The target is trypsin inhibitor ClTI-1-like from Galeoidea, possibly a single domain of it: MGTVRTAPNYSSDEEPDCDDFPDLPVCPMFTKRVCGTDGMTYINRCNLCLYNWLNSAKVKIRYNGFCTKTRGEDEFY

Our starting binder is an antibody Fv: VH: DVQLVESGGGLVQPGGSRKLSCSASGFTGNNVVQHWVRQAPEKGLEWVAYISRTGKKKYYADTVKGRFTISRDDPKNTLFLQMTSLRSEDTAMYYCVRSGWDLSGQLMVFWGQGTTLTVSS VL: DIVMTQATSSVPVTPGESVSISCRSSKSLYNEYYGIRLYWFLQRPGQSPQLLIYRVSNRASGVPDRFSGSGSGTAFTLTISRLEAEDVGVYYCMQDAGYPWTFGAGTKLELK

Predicted starting complex, target first:
Amino acid sequence: MGTVRTAPNYSSDEEPDCDDFPDLPVCPMFTKRVCGTDGMTYINRCNLCLYNWLNSAKVKIRYNGFCTKTRGEDEFY
Amino acid sequence: DVQLVESGGGLVQPGGSRKLSCSASGFTGNNVVQHWVRQAPEKGLEWVAYISRTGKKKYYADTVKGRFTISRDDPKNTLFLQMTSLRSEDTAMYYCVRSGWDLSGQLMVFWGQGTTLTVSS
Amino acid sequence: DIVMTQATSSVPVTPGESVSISCRSSKSLYNEYYGIRLYWFLQRPGQSPQLLIYRVSNRASGVPDRFSGSGSGTAFTLTISRLEAEDVGVYYCMQDAGYPWTFGAGTKLELK
Repeated sequence: MGTVRTAPNYSSDEEPDCDDFPDLPVCPMFTKRVCGTDGMTYINRCNLCLYNWLNSAKVKIRYNGFCTKTRGEDEFY
Repeated sequence: DVQLVESGGGLVQPGGSRKLSCSASGFTGNNVVQHWVRQAPEKGLEWVAYISRTGKKKYYADTVKGRFTISRDDPKNTLFLQMTSLRSEDTAMYYCVRSGWDLSGQLMVFWGQGTTLTVSS
Repeated sequence: DIVMTQATSSVPVTPGESVSISCRSSKSLYNEYYGIRLYWFLQRPGQSPQLLIYRVSNRASGVPDRFSGSGSGTAFTLTISRLEAEDVGVYYCMQDAGYPWTFGAGTKLELK
């Protein structure tokens, strides 16, 4: 519990560009999932930005979609 | 209590330059977006410029694009509007505006008192 | 640009009456991310504008409940019930659904 949320950042991680969301903490309701560098799946990029704001965190986008799991839970296209 | 105070207006000749400032007190924090809005004498409101929370995104009305530059100095809690190539139609009261959400989820919008720019020969 | 139209420029009013102010947009103000982005501001004589209503119908902090907003699509209304003398001034609608942000020309309420 929790170790995934402190994973180190990699050079390929994408900045979430939170200036796209001028109304934070109010986020849009649509679903376009991203996997954060903390190992958590966010409903959309705005919600990752909200997490960063509320927690003074610096989570980046590892990749789009659900965070993948090992063994048998591979991400499907 | 939040107060916004504009300064730097006054009389300027056409083609001239001027830098407006807006100082905030009573703190609204750095997590706000900011605007300049102007009002020509006996006229309505016209949005002029926008700057994002980080300062990385800036937008301008077509009537000022290429002539005006918005900027912010968050350590000094100050917003700027650098104006060049001024025209008589730029004559107006200029307001700074801060917008953000408070902890209760309410939208808060603060307007300054305004500073008057007159562009005249 | 999205044109905001307030067809009535001035309305003479009497304290105690109910008044409605209309605003129309040249395009839908619906933003699929944030809903309908329509705002109302009041500018009292000699003062800076102040926010009354955001996102069509939400009252800003400290705004009395005699102010209400409604509408959808391209047609919006601000209603003031039991108008008070301090409610005189110029009312502007505004949109931030698209850049540039645009205001209506204003509707002035003035005592008869």

All the structures and binding effects here are computed predictions, and none has been tested by experiment.

## Design 1: H:N31G

We begin in CDR-H1, writing H: and L: for the antibody's heavy and light chains, each numbered sequentially. H:N31 rests against the target's W53, and H:N31G removes its side chain.

Compared with the starting design, our reference, predicted binding is essentially unchanged. The model cannot place this variant reliably, but the tie suggests that asparagine adds little here. We keep the reference.

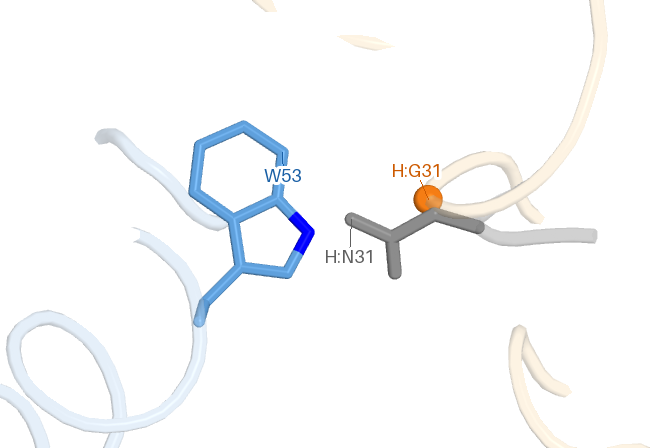
H:N31G beside the target's W53, with the old side chain in gray, the new residue in orange and the target in blue. Throughout, dashed lines are the polar contacts of just the one model drawn; some don't hold up in repeat predictions, and the text doesn't count them.

## Design 2: H:Y50I

In CDR-H2, H:Y50 only grazes the target's P22. H:Y50I trades its aromatic ring for a branched aliphatic group.

The modelled interaction gets weaker, and we drop the mutation. No dependable pose emerges, and such a faint contact hardly explains the loss. Perhaps the tyrosine supports the neighboring loops.

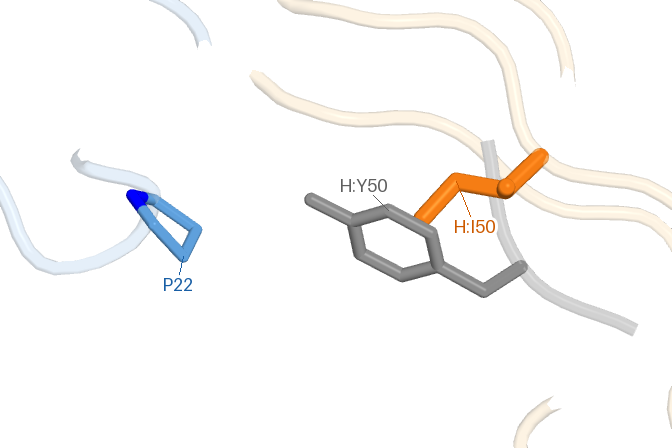
H:Y50I near the target's P22.

## Design 3: H:T54S

H:T54, also in CDR-H2, lies against the target's D19 and hydrogen-bonds to it through both side chain and backbone. H:T54S keeps the hydroxyl and removes the methyl group.

The prediction stays about level, so the reference stands. The new contacts are uncertain, but serine could offer the same hydrogen bonds, and the methyl seems dispensable.

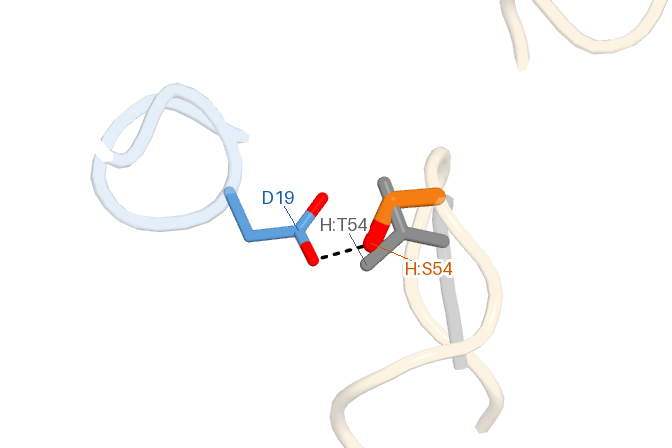
H:T54S with the target's D19.

## Design 4: H:S52Y

Nearby, H:S52 also touches and hydrogen-bonds to the target's D19. H:S52Y moves its hydroxyl to the end of a large ring.

This is a poorer predicted binder, and we set it aside. Without a trustworthy pose we can only infer why: a short serine suits a close approach to the carboxylate, which tyrosine may obstruct.

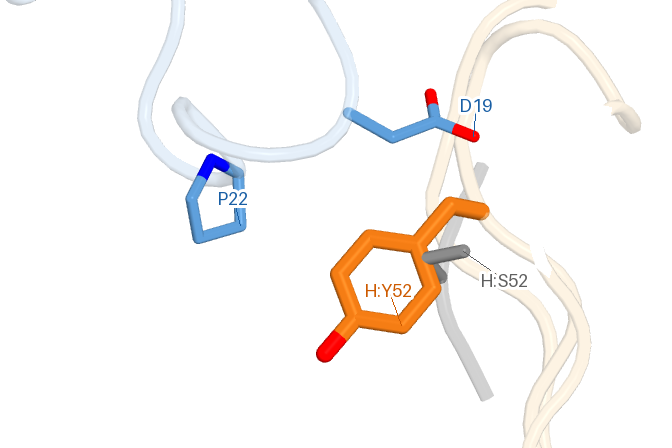
H:S52Y with the target's D19 and P22.

## Design 5: H:Y50I and H:W101R

Now we pair H:Y50I, at the light contact with the target's P22, with H:W101R in CDR-H3. The tryptophan lies across the target's D23, P25 and V26.

The result is a predicted loss, with no settled binding geometry, and neither mutation stays. Arginine might cover proline and valine poorly, but H:Y50I is already unfavorable alone, so we cannot blame H:W101R.

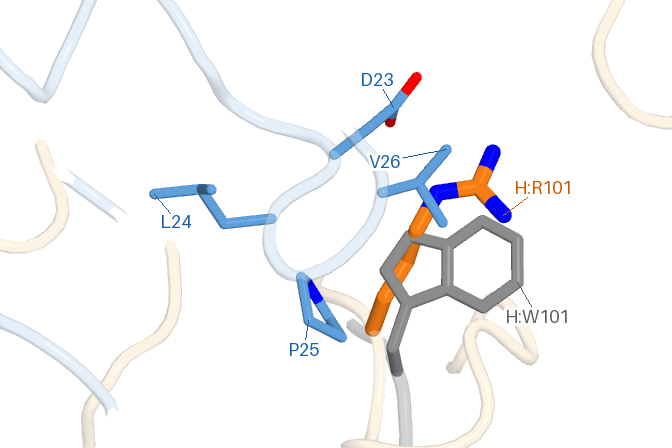
H:W101R with the target's D23, L24, P25 and V26.

## Design 6: L:Y33K and L:R37Q

Let's turn to CDR-L1, where L:Y33 leans on the target's P28 and F30, and L:R37 forms a salt bridge with its D23. The mutations are L:Y33K and L:R37Q.

By the model, this variant is less likely to bind, so the reference holds. Its pose is unresolved. Lysine gives up a ring suited to a nonpolar patch, and glutamine gives up the charge facing an aspartate; either could account for the loss.

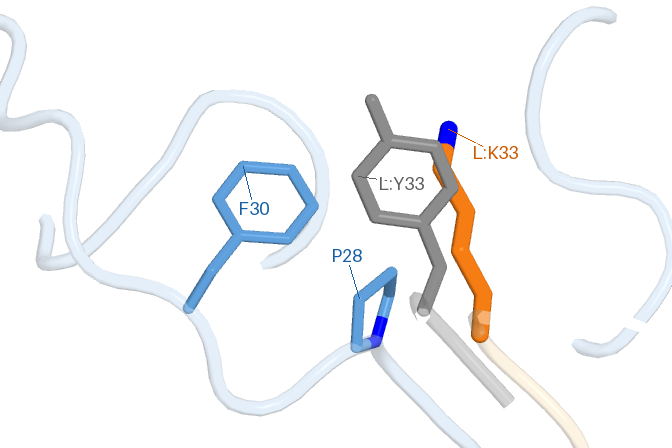
L:Y33K with the target's P28 and F30.

## Design 7: H:W101Y

We return to H:W101, lying on the target's D23, P25 and V26. H:W101Y substitutes a smaller, more polar aromatic side chain.

The modelled interface improves, and this becomes the reference. Tyrosine still meets D23 and V26 but no longer P25, and a salt bridge from L:R55 to D23 disappears. Those lost contacts do not explain a gain. Possibly the smaller ring sits more comfortably on this partly charged, partly nonpolar surface.

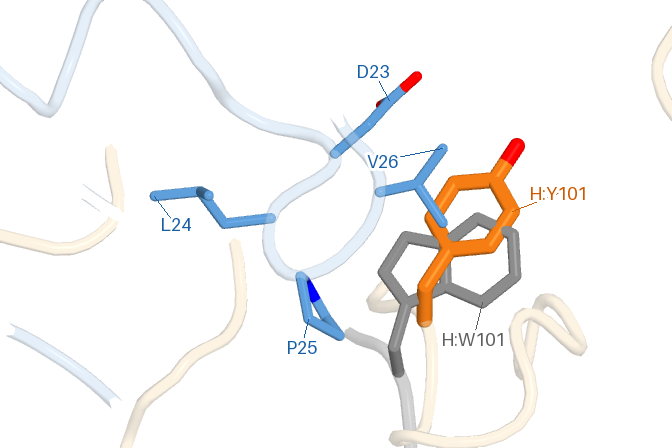
H:W101Y with the target's D23, L24, P25 and V26.

## Design 8: H:S52N and H:Y101R

H:S52N enlarges the serine that hydrogen-bonds to the target's D19, while H:Y101R replaces the ring resting on its D23 and V26.

The modelled interaction gets much weaker, and we discard both. The model finds no convincing arrangement. Asparagine may crowd D19, or arginine may be a poor substitute for the ring; the pair cannot tell us which.

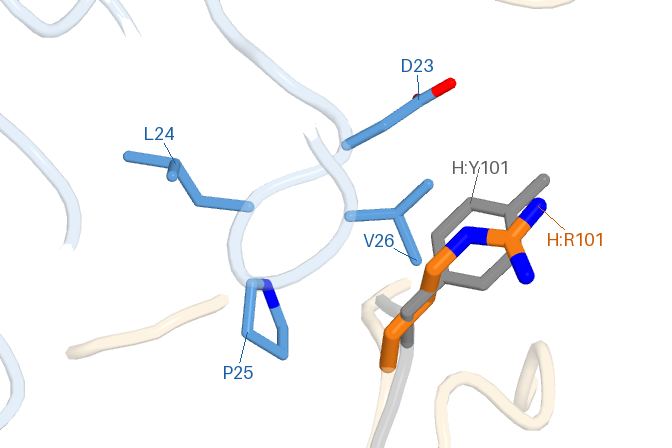
H:Y101R, with the variant laid onto the earlier design's pose, beside the target's D23, L24, P25 and V26.

## Design 9: H:R53G and L:Y33L

In the reference, H:R53 of CDR-H2 hydrogen-bonds to the backbone of the target's C18 and touches its L24. L:Y33 covers the target's P28 and F30. We make H:R53G and L:Y33L.

Here the modelled interface deteriorates, and the reference stays. With the pose in doubt, we have two plausible causes: glycine removes the side-chain contacts and may loosen the loop, and leucine lacks a flat face for proline and phenylalanine.

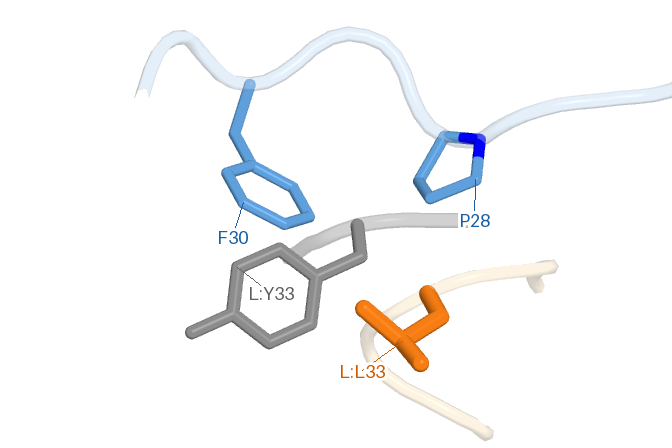
L:Y33L with the target's P28 and F30.

## Design 10: H:T54Y

Back to H:T54, which holds the target's D19 through side chain and backbone. H:T54Y puts an aromatic ring in its place.

We get a better predicted binder and adopt it as the reference. Tyrosine loses the side-chain hydrogen bond but keeps the backbone one, and lies against both C18 and D19 of the target. The backbones of H:R53, H:G55 and H:K56 now bond to D19 as well. Meanwhile, H:R53 lets go of C18, and H:K57 loses a salt bridge to the target's D17.

Backbone amides are good partners for a carboxylate, so the gain plausibly comes from the loop cradling D19, together with the ring's broader contact. Serine, with no extra surface to offer, made no difference.

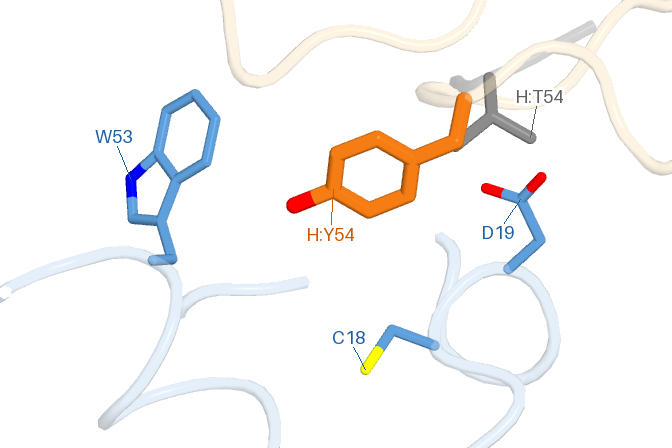
H:T54Y with the target's C18, D19 and W53.

## Design 11: H:Y101G and L:R37Y

Both of these positions face the target's D23. H:Y101G deletes the ring touching D23 and V26, and L:R37Y replaces the salt-bridging arginine.

The predicted loss is large, and neither is kept. No pose is reliable enough to inspect. Losing aromatic cover and a complementary charge together probably leaves this stretch of the target poorly held.

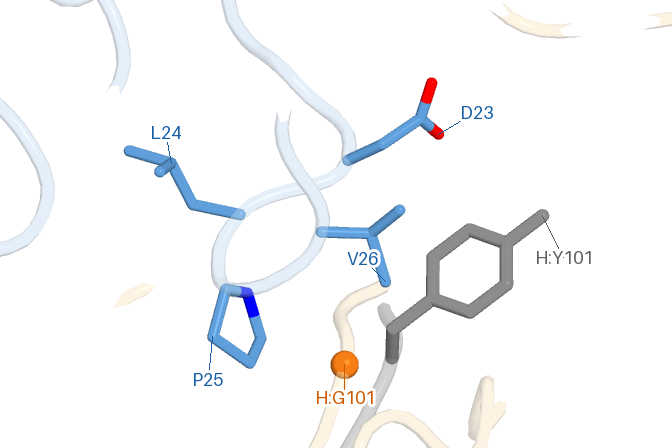
H:Y101G with the target's D23, L24, P25 and V26.

## Design 12: H:R53H

At this stage, H:R53 contacts the target only through a backbone hydrogen bond to D19. H:R53H introduces a compact ring.

The modelled interaction is about as strong as before, so the reference is unchanged. Histidine keeps the D19 bond, settles against the target's P22 and hydrogen-bonds to that proline's backbone. Notice that added contacts need not bring a predicted gain.

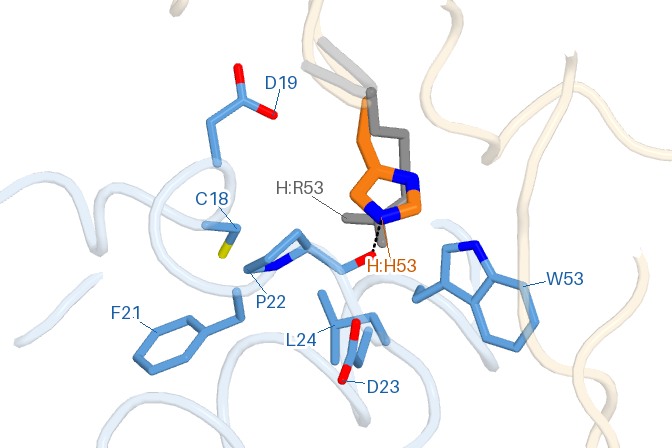
H:R53H with the target's C18, D19, F21, P22, D23, L24 and W53.

## Design 13: H:G29N

H:G29 in CDR-H1 has no consistent contact with the target. H:G29N gives it a polar side chain.

Predicted binding holds steady, and we stay with glycine. Asparagine just brushes the target's W53, while H:R53 picks up a hydrogen bond to the backbone of the target's P22. This position is probably too peripheral for the mutation to matter.

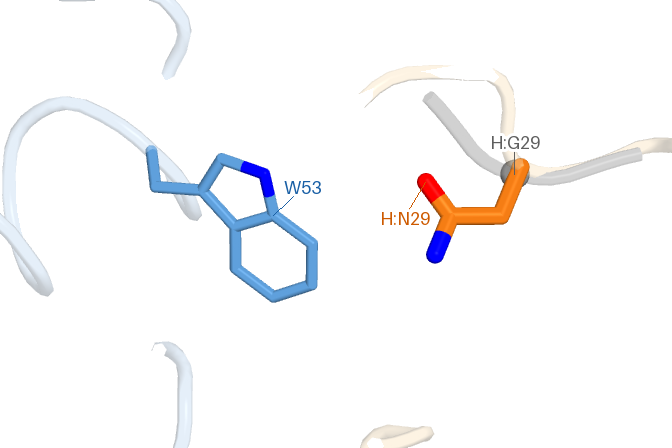
H:G29N near the target's W53.

## Design 14: H:G105S

In CDR-H3, H:G105 makes glancing contact with the target's V26. H:G105S adds a small hydroxyl-bearing side chain.

Again the model sees no real difference, and the reference remains. Serine skims V26 just as glycine does, presumably because valine's side chain offers a hydroxyl no partner.

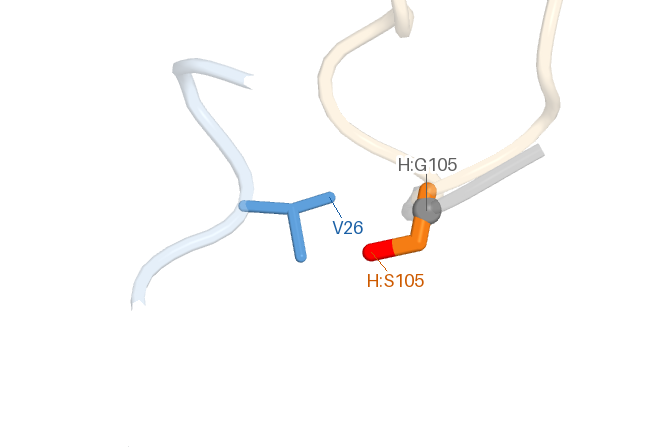
H:G105S near the target's V26.

## Design 15: L:R37Y

Now we take L:R37Y by itself, replacing the arginine that pairs with the target's D23.

The design is less likely to bind, by the model, and we keep arginine. Tyrosine hydrogen-bonds to D23, and L:R55 regains its salt bridge there, yet these apparently cannot replace a positive charge at L:37. The loss is smaller than in design 11, which suggests that removing the H:Y101 ring carried its own cost.

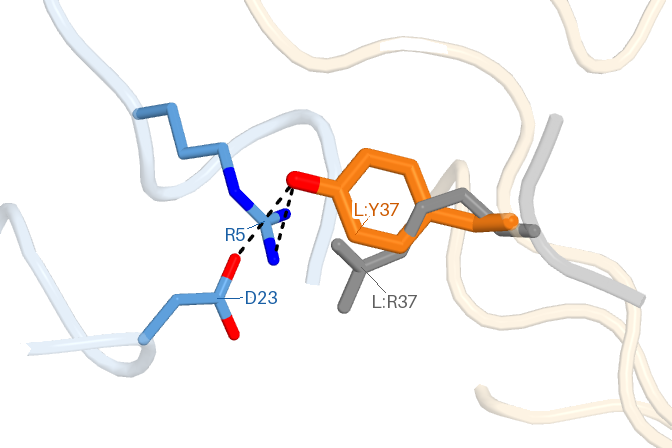
L:R37Y with the target's R5 and D23.

## Design 16: H:N31L and H:R53H

In the reference, H:N31 touches the target's L24 and W53 and hydrogen-bonds to the L24 backbone. H:R53 bonds to the target's D19 through its own backbone. We combine H:N31L with H:R53H.

The modelled interaction gets stronger, and both mutations enter the reference. Leucine gives up the hydrogen bond but stays against L24 and W53, a nonpolar pair that suits it. Histidine retains the D19 bond, hydrogen-bonds to the backbone of the target's F21 and P22, and nestles against P22 and L24.

Because H:R53H alone was neutral, leucine seems to make the difference. We have not seen it without histidine, though, and the two may cooperate around L24.

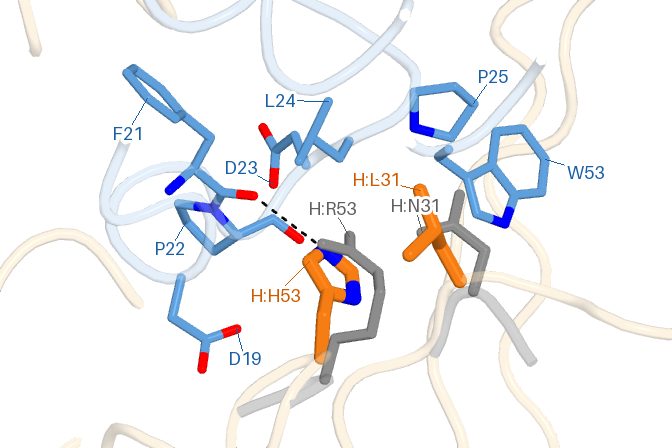
H:R53H and H:N31L with the target's D19, F21, P22, D23, L24, P25 and W53.

## What the target wants

Design 16 is the best overall, carrying H:N31L, H:R53H, H:T54Y and H:W101Y. It is a far better predicted binder than the start, and its interface is modelled with confidence.

Here is its sequence: VH: DVQLVESGGGLVQPGGSRKLSCSASGFTGNLVVQHWVRQAPEKGLEWVAYISHYGKKKYYADTVKGRFTISRDDPKNTLFLQMTSLRSEDTAMYYCVRSGYDLSGQLMVFWGQGTTLTVSS VL: DIVMTQATSSVPVTPGESVSISCRSSKSLYNEYYGIRLYWFLQRPGQSPQLLIYRVSNRASGVPDRFSGSGSGTAFTLTISRLEAEDVGVYYCMQDAGYPWTFGAGTKLELK

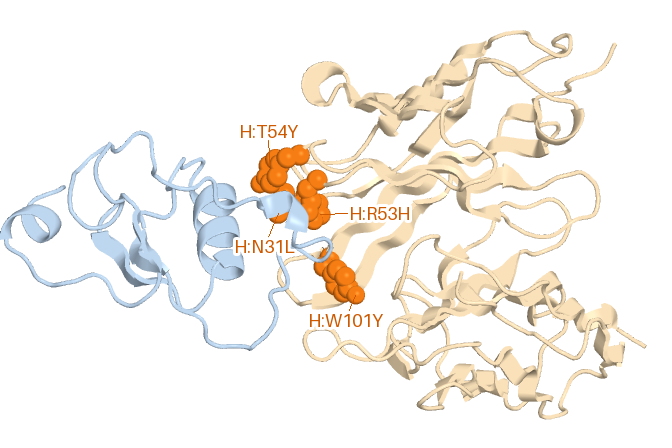
The whole final complex, with the target in pale blue, the binder in pale orange and the side chains that differ from the start as orange spheres.

The predictions favor a CDR-H2 loop wrapped around the target's D19, with a small hydrogen-bonding serine at H:52, backbone bonds from H:53 through H:56, and an aromatic ring at H:54. Next door, H:K57 supplies a positive charge for the target's D20.

For the target's L24 and W53, they favor nonpolar leucine at H:31, accompanied by histidine at H:53 along the target's F21 and P22. Its D23 is best served by arginine at L:37 and by tyrosine at H:101, which also covers V26.

Further nonpolar contacts complete the model: H:L103 on the target's P25 and L54, L:Y33 on its P28 and F30, and L:Y34 reaching P28. No design tests these individually.

The predictions argue against bulk at H:52, isoleucine at H:50 and loss of the charge at L:37. Giving up the rings at H:101 or L:33 also looks unfavorable, although that evidence comes only from paired mutations.